Student: The target is a bacterial GxxExxY protein, with the sequence: MCNNEDHDLSWRVIGLAIEVHRQLGPGLLERVYEECLCYELQQAGIPFLRQSRLPLRYKATELNCGFLIDLVIDNSLIVEIKSVDQILPVHEAQLLTHLRLSRIPLGLLMNFNTAVLKDGIRRRRV

The starting binder is: MSKFEKMLEIAEELVKRAKTIAEEKGLSEDEIKELAKKFLKILKGLLEFQGLSPEEKKKVIDAYNKMIEELKKELQ

Modelled complex:
């Protein structure tokens, strides 16, 4: 049974993202949406880490060029931010890889380049 | 990219967004002023979040305001 706090967190974060999208609309660089969402997370008192690096091990060597996660929120939710014409399978595959490697079970892929943000959100669980 | 350079880029993006909205909706000069005030408020909030010096924050705000004035002239 999922923790009630994990469900509440994901909805709180989506609500903040919807507010960012309402204020700005589509068509901006990805960084603008990331900065605004991080601002909203801070104002809401929700802890997060930006641009978290996941180490990549190849054979017995840990490579410094591992994966980079846009946002890890409260150590329990990954958010990947996009501003693209459409979400592609590679974007969803990347999110799943980040979830597996980080051992964080829930992720949101958010494409802000949409008329309605909810249509640009994909949820994945591992 | 430095925090200062990132904030300049965001300011530029907000002005581009204002231009797009103004052109698509045929905004009046007063409506453009109100949109620019809205985006300036957002920019100021982000600037406080970044931990930039007062001097750096002023430079970003001045650049934004200059670009908005240029936008208003371009659309008139």
């Amino acid at each position: 049974m999922c923790n009630n706090e994990d469900h509440d967190l994901s909805w709180r974060v989506i609500g903040l993202a919807i507010e960012v999208h309402r204020q700005l609309g589509p068509g901006l660089l990805e960084r603008v949406y990331e900065e605004c969402l991080c601002y909203e997370l801070q104002q809401a008192g929700i802890p997060f880490l930006r641009q978290s690096r996941l180490p990549l091990r190849y054979k017995a060597t840990e490579l410094n060029c591992g994966f980079l996660i846009d946002l890890v929120i409260d150590n329990s939710l990954i958010v990947e931010i996009k501003s693209v014409d459409q979400i592609l399978p590679v974007h969803e595959a990347q999110l799943l890889t980040h979830l597996r490697l980080s051992r964080i079970p829930l992720g949101l892929l958010m494409n802000f380049n949409t008329a309605v943000l909810k249509d640009g959100i994909r949820r994945r669980r591992v | 990219m430095s925090k200062f350079e990132k904030m300049l880029e965001i300011a530029e993006e907000l002005v581009k967004r204002a231009k797009t909205i103004a052109e698509e909706k045929g905004l009046s000069e007063d409506e453009i002023k109100e949109l620019a005030k809205k985006f300036l408020k957002i920019l100021k909030g982000l600037l406080e979040f970044q931990g930039l010096s007062p001097e750096e924050k002023k430079k970003v705000i001045d650049a934004y305001n200059k670009m908005i004035e240029e936008l208003k002239k371009e659309l008139q």

Tutor: Every structure and outcome we discuss comes from computation, not from measurement.

Student: The first variant is E13W. The binder's E13 hydrogen-bonds to the backbone of target L29 and rests against L29 and V32. What does tryptophan do?

Tutor: It is predicted to destabilize the complex strongly, leaving no reliable binding pose. The bulky ring probably fits poorly and cannot reproduce the backbone hydrogen bond. The starting design remains the parent, the best so far, on which each variant is built.

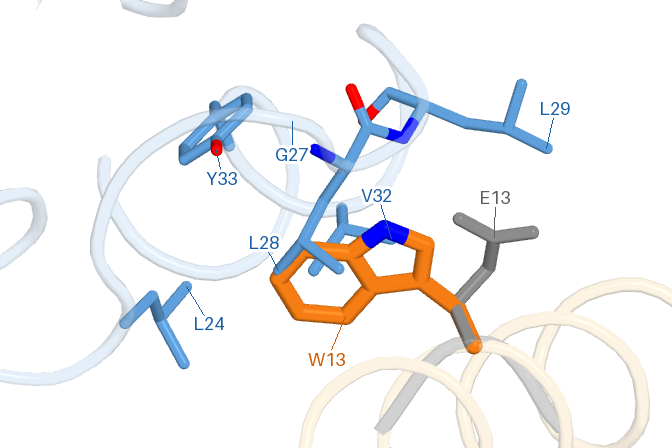
E13W, overlaid on the parent's pose near target L29 and V32, with the old side chain gray, the new one orange and target residues blue. The close-ups each come from a single predicted structure, whose polar contacts are dashed; the text goes by what most predictions agree on, which may be fewer bonds.

Student: What about E13D, L14F and F49V together? Besides E13's contacts, L14 grazes target L24, and F49 lies against target C38, Y39 and Q42.

Tutor: The trio is predicted to destabilize the complex, and its placement is uncertain. Aspartate may be too short to reach the L29 backbone, but any of the replacements could be responsible.

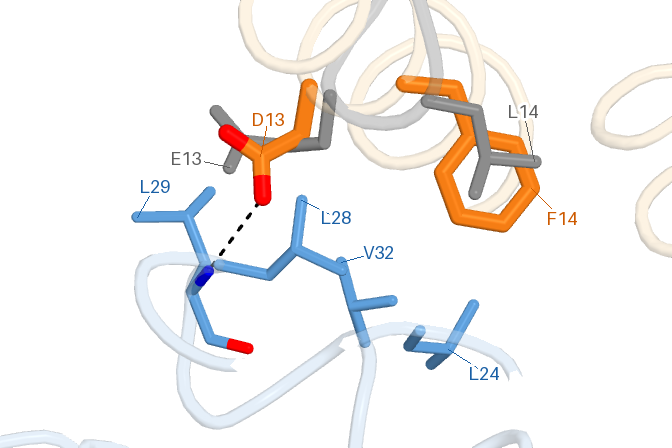
E13D and L14F beside target L24, L28, L29 and V32.

Student: And F49N alone, at that patch of target C38, Y39 and Q42?

Tutor: Predicted stability is about the same, so the parent stays. N49 hydrogen-bonds to Q42, which may compensate for the ring's lost packing.

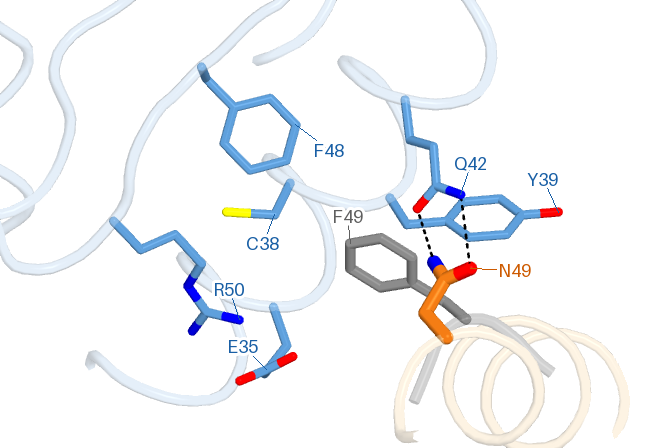
F49N with target C38, Y39 and Q42.

Student: The binder's L46 nestles against E35, C36 and Y39 on a target helix. How does L46F fare?

Tutor: It is predicted to destabilize the complex severely, with no dependable pose. Phenylalanine is also hydrophobic, so the likely problem is fitting a broad, rigid ring into leucine's space.

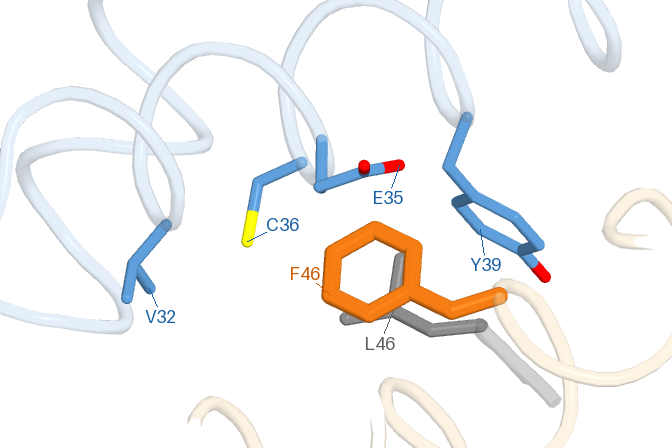
L46F among target V32, E35, C36 and Y39.

Student: Then L46K, in the same spot beside target E35?

Tutor: This too is predicted to destabilize the complex greatly, and no clear arrangement emerges. Lysine could in principle pair with E35, but partly burying a charge probably costs more than it returns.

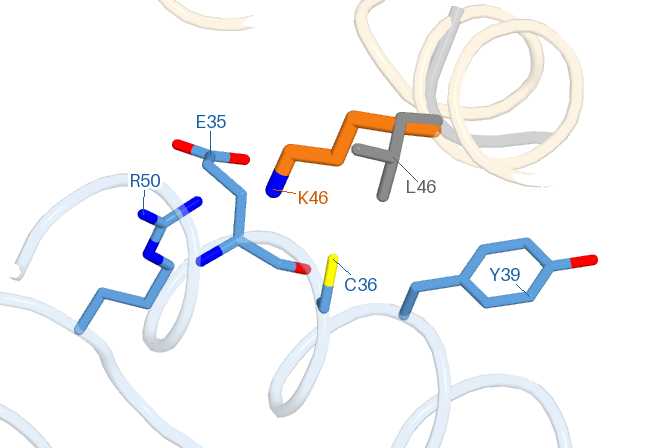
L46K overlaid on the parent's pose near target E35, C36 and Y39.

Student: Next come K38S, G45V and F49Y. K38 hydrogen-bonds to the side chain and backbone of target Q23, G45 just brushes target Y39, and F49 covers the patch around it.

Tutor: Together they are predicted to destabilize the complex sharply, and the binder's position is unresolved. Serine may fall short of Q23, or valine may crowd Y39; this variant cannot separate the causes.

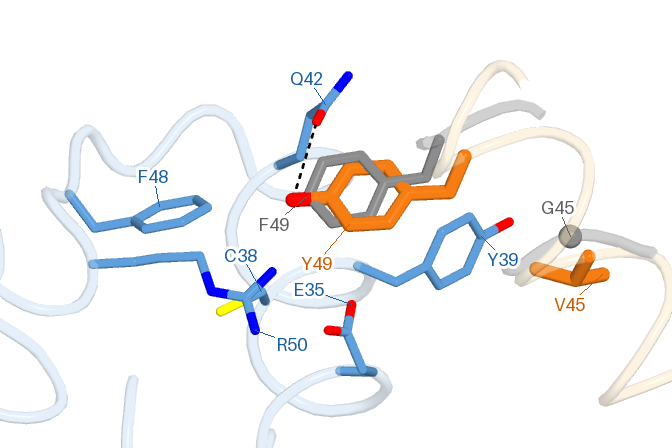
F49Y and G45V near target C38, Y39 and Q42.

Student: How about E9D, E13I and F49L? E9 touches target L29 and forms a salt bridge with target R31, while E13 holds the L29 backbone and F49 meets C38, Y39 and Q42.

Tutor: The combination is predicted to destabilize the complex heavily, without a trustworthy pose. Isoleucine's side chain cannot hydrogen-bond, and a shorter acid may miss R31, though neither effect is isolated.

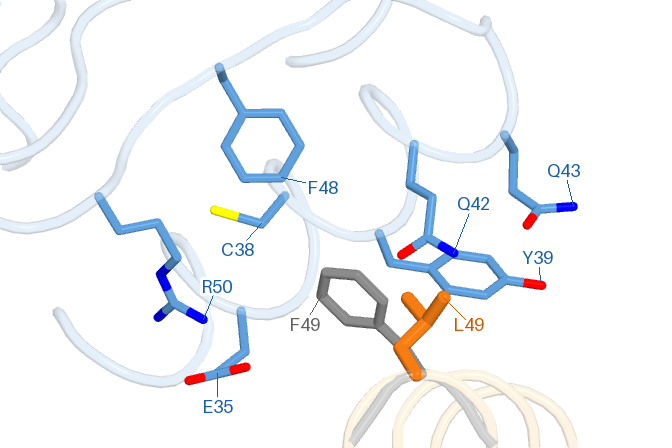
F49L overlaid on the parent's pose near target C38, Y39 and Q42.

Student: The binder's Q50 hydrogen-bonds to target E35. What happens with Q50R?

Tutor: It is predicted to stabilize the complex and becomes the parent. The arginine forms a salt bridge with E35. The target's own R50 is close by, but attraction to the acid apparently outweighs that repulsion.

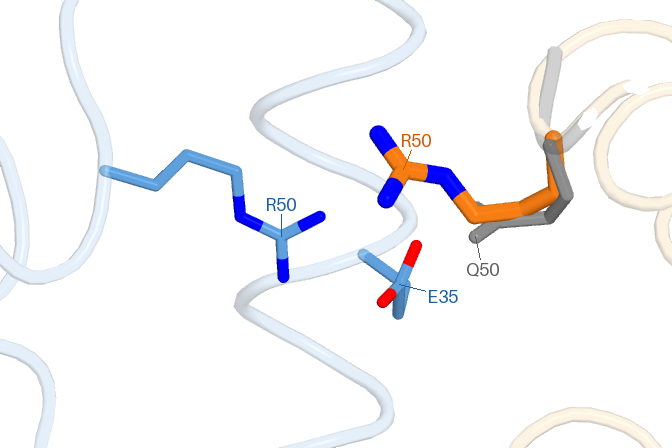
Q50R with target E35 and R50.

Student: Now take K6E, R17I and R50Y. K6 leans on target R31. R17 hydrogen-bonds to the backbone of target L24 and touches G25 and L28, and binder R50 pairs with E35.

Tutor: This variant is predicted to destabilize the complex markedly, with no credible pose. Removing both arginines gives up a backbone hydrogen bond and a salt bridge, plausibly more than an acid near R31 could repay.

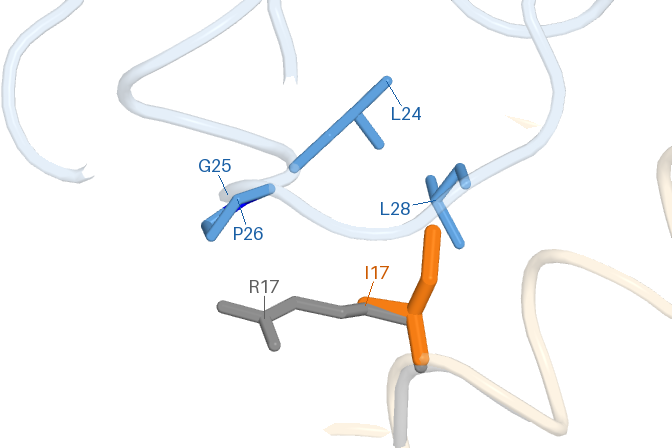
R17I overlaid on the parent's pose beside target L24, G25, P26 and L28.

Student: And E9M, I10R and L46W? E9 pairs with target R31, I10 sits against target V32 and E35, and L46 against E35, C36 and Y39.

Tutor: They are predicted to destabilize the complex strongly, and the binder finds no definite placement. Tryptophan may overfill the site, as phenylalanine seemed to, but the lost salt bridge or new charge could also contribute.

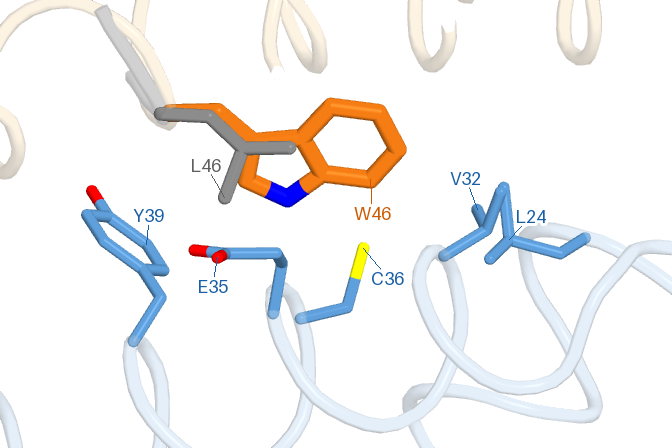
L46W overlaid on the parent's pose near target E35, C36 and Y39.

Student: What does L46N do against target E35, C36 and Y39?

Tutor: It is predicted to destabilize the complex severely, again without a reliable pose. Asparagine is close to leucine in size, but polar. Together with the phenylalanine and lysine results, that suggests the site needs both leucine's shape and its hydrophobicity.

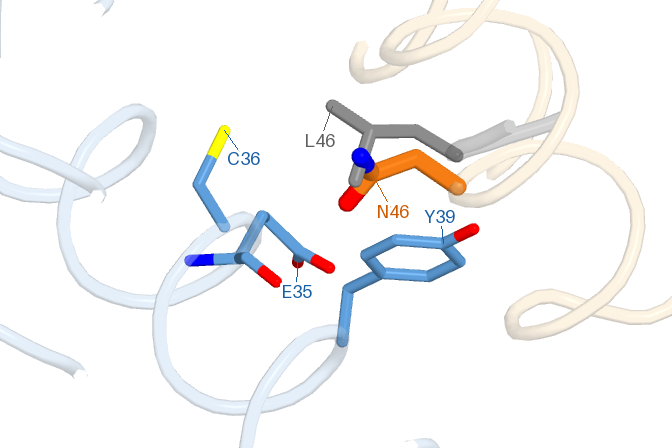
L46N beside target E35, C36 and Y39.

Student: The binder's I42 only grazes target Q23, L24 and C36. What of I42V?

Tutor: The replacement is predicted to destabilize the complex. V42 retains just a faint contact with C36. Such light contacts do not fully explain the result, though the missing methyl group may leave a small gap.

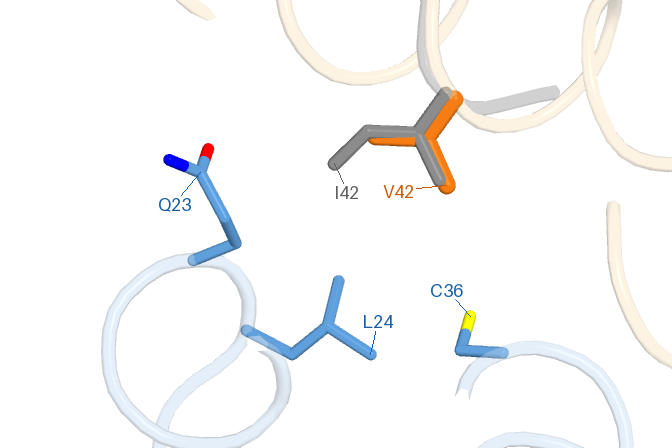
I42V with target Q23, L24 and C36.

Student: How does F49M fare where the ring meets target C38, Y39 and Q42?

Tutor: Methionine is predicted to stabilize the complex, and this variant becomes the parent. M49 touches the same residues, so the contacts alone do not explain the gain. Its flexible chain may follow the surface more closely.

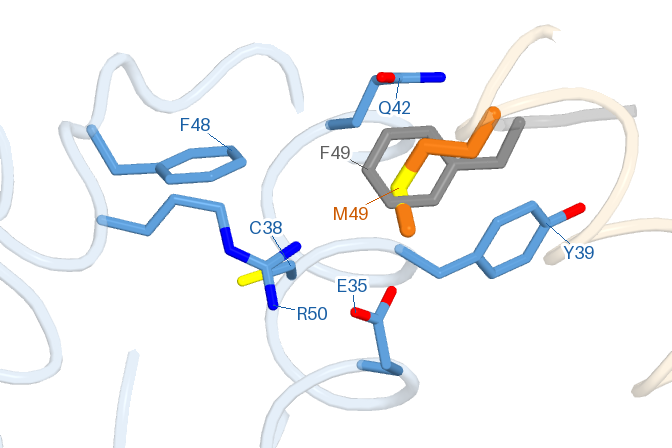
F49M against target C38, Y39 and Q42.

Student: Next are K6T, E13Q and K38R. In this parent, K6 rests on target R31, E13 still bonds to the L29 backbone, and K38 hardly reaches Q23.

Tutor: The set is predicted to stabilize the complex, so all three carry forward. T6 touches R31 without a like charge. Q13 keeps the backbone bond and the packing on L29 and V32, while R38 hydrogen-bonds to Q23's side chain and backbone. Any of these could help, and none can be credited separately.

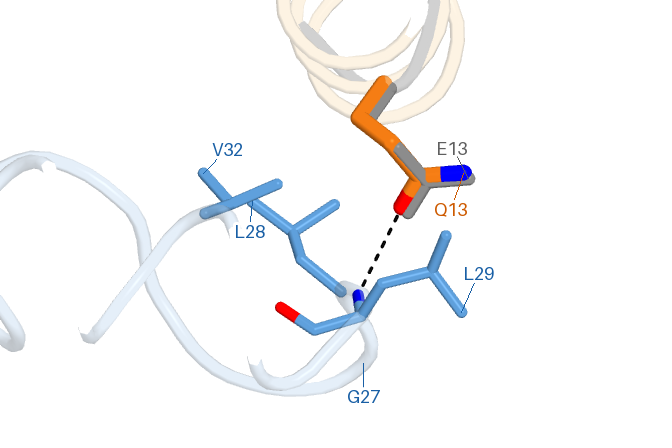
E13Q beside target G27, L28, L29 and V32.

Student: The binder's K41 has no lasting contact with the target. What does K41D do?

Tutor: It is predicted to leave stability essentially unchanged, and the parent stays. D41 makes no steady contact either, which probably explains why reversing the charge matters so little.

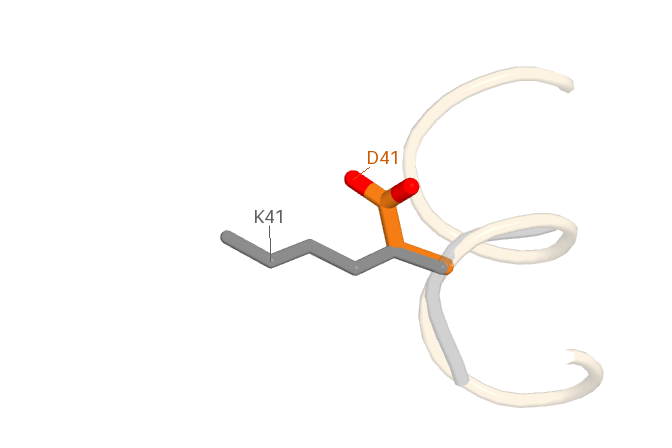
K41D, with no target residue close enough to draw.

Student: Consider R38H, F39Y and L46H. R38 bonds to target Q23, F39 lightly touches target Q23 and L24, and L46 sits against E35, C36 and Y39.

Tutor: These are predicted to destabilize the complex greatly, leaving the pose undetermined. A polar ring at position 46 is a likely culprit, given the earlier replacements there, but H38 may also lose hold of Q23.

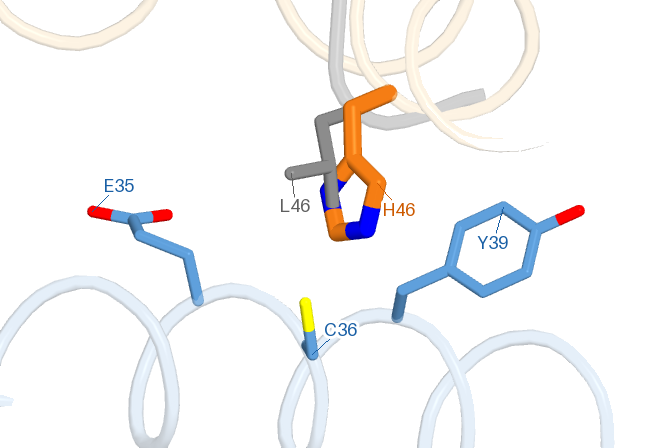
L46H near target E35, C36 and Y39.

Student: What about I10V, R50H and K73R? I10 contacts target V32 and E35, binder R50 pairs with E35, and K73 has no steady partner on the target.

Tutor: Predicted stability hardly moves, so the parent is kept. V10 only brushes V32 and E35, and R73 makes no lasting contact. H50 hydrogen-bonds to E35 and lies against it, perhaps standing in for the salt bridge, although the replacements could offset one another.

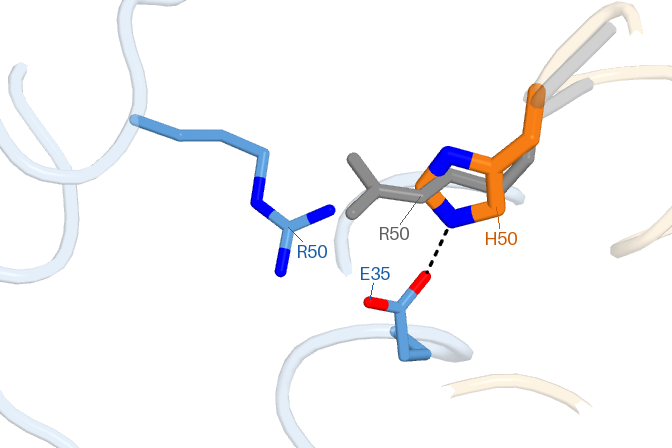
R50H with target E35 and R50.

Student: And E34A, where the binder's glutamate has no regular contact with the target?

Tutor: No real change in stability is predicted, and it is not carried forward. Alanine also stays clear of the target and suits a helix, so presumably little is disturbed.

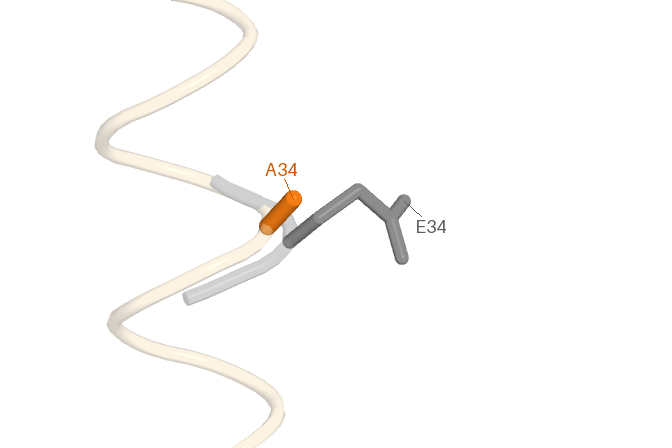
E34A, with no target residue near enough to show.

Student: What does I10V do by itself, where isoleucine meets target V32 and E35?

Tutor: The complex is predicted to be about as stable as the parent's. Valine touches both residues only lightly, suggesting that this position, unlike 42, can spare a methyl group.

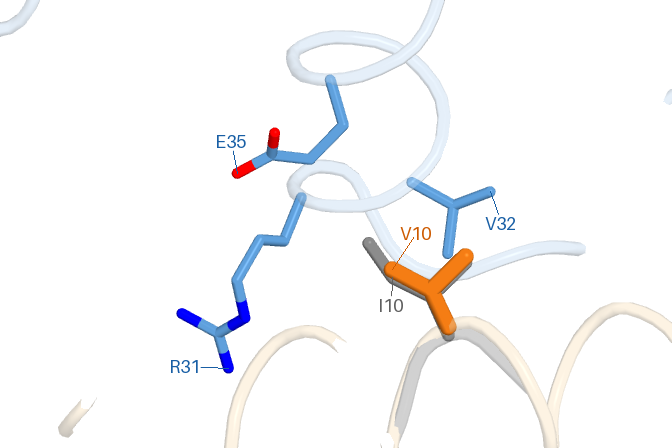
I10V near target R31, V32 and E35.

Student: Which design is best overall?

Tutor: The current parent, carrying K6T, E13Q, K38R, F49M and Q50R. It is predicted to form a far more stable complex than the starting design, with a confidently modelled interface. Its sequence is: MSKFETMLEIAEQLVKRAKTIAEEKGLSEDEIKELAKRFLKILKGLLEMRGLSPEEKKKVIDAYNKMIEELKKELQ

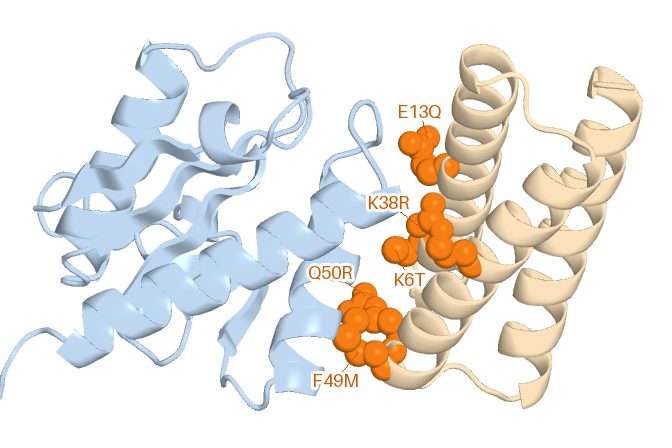
The final complex, with the target pale blue, the binder pale orange and side chains that differ from the start as orange spheres.

Student: So what does this target want from a binder?

Tutor: On the binder's second helix, the predictions favor leucine at 46, against target E35, C36 and Y39, with isoleucine retained at 42. They favor methionine at 49 over target C38, Y39 and Q42, and arginine at 50 facing E35, where histidine may also serve. Arginine at 38 reaches target Q23, though its benefit is seen only in combination.

On the first helix, the favored design hydrogen-bonds to exposed target backbone, with glutamine at 13 reaching L29 and arginine at 17 reaching L24. Glutamate at 9 pairs with target R31, threonine at 6 rests beside that arginine, and isoleucine or valine suits position 10. Positions 34 and 41 tolerate the replacements tried.

Above all, the predictions argue against aromatic, charged or polar side chains at 46, tryptophan at 13, and shortening the isoleucine at 42.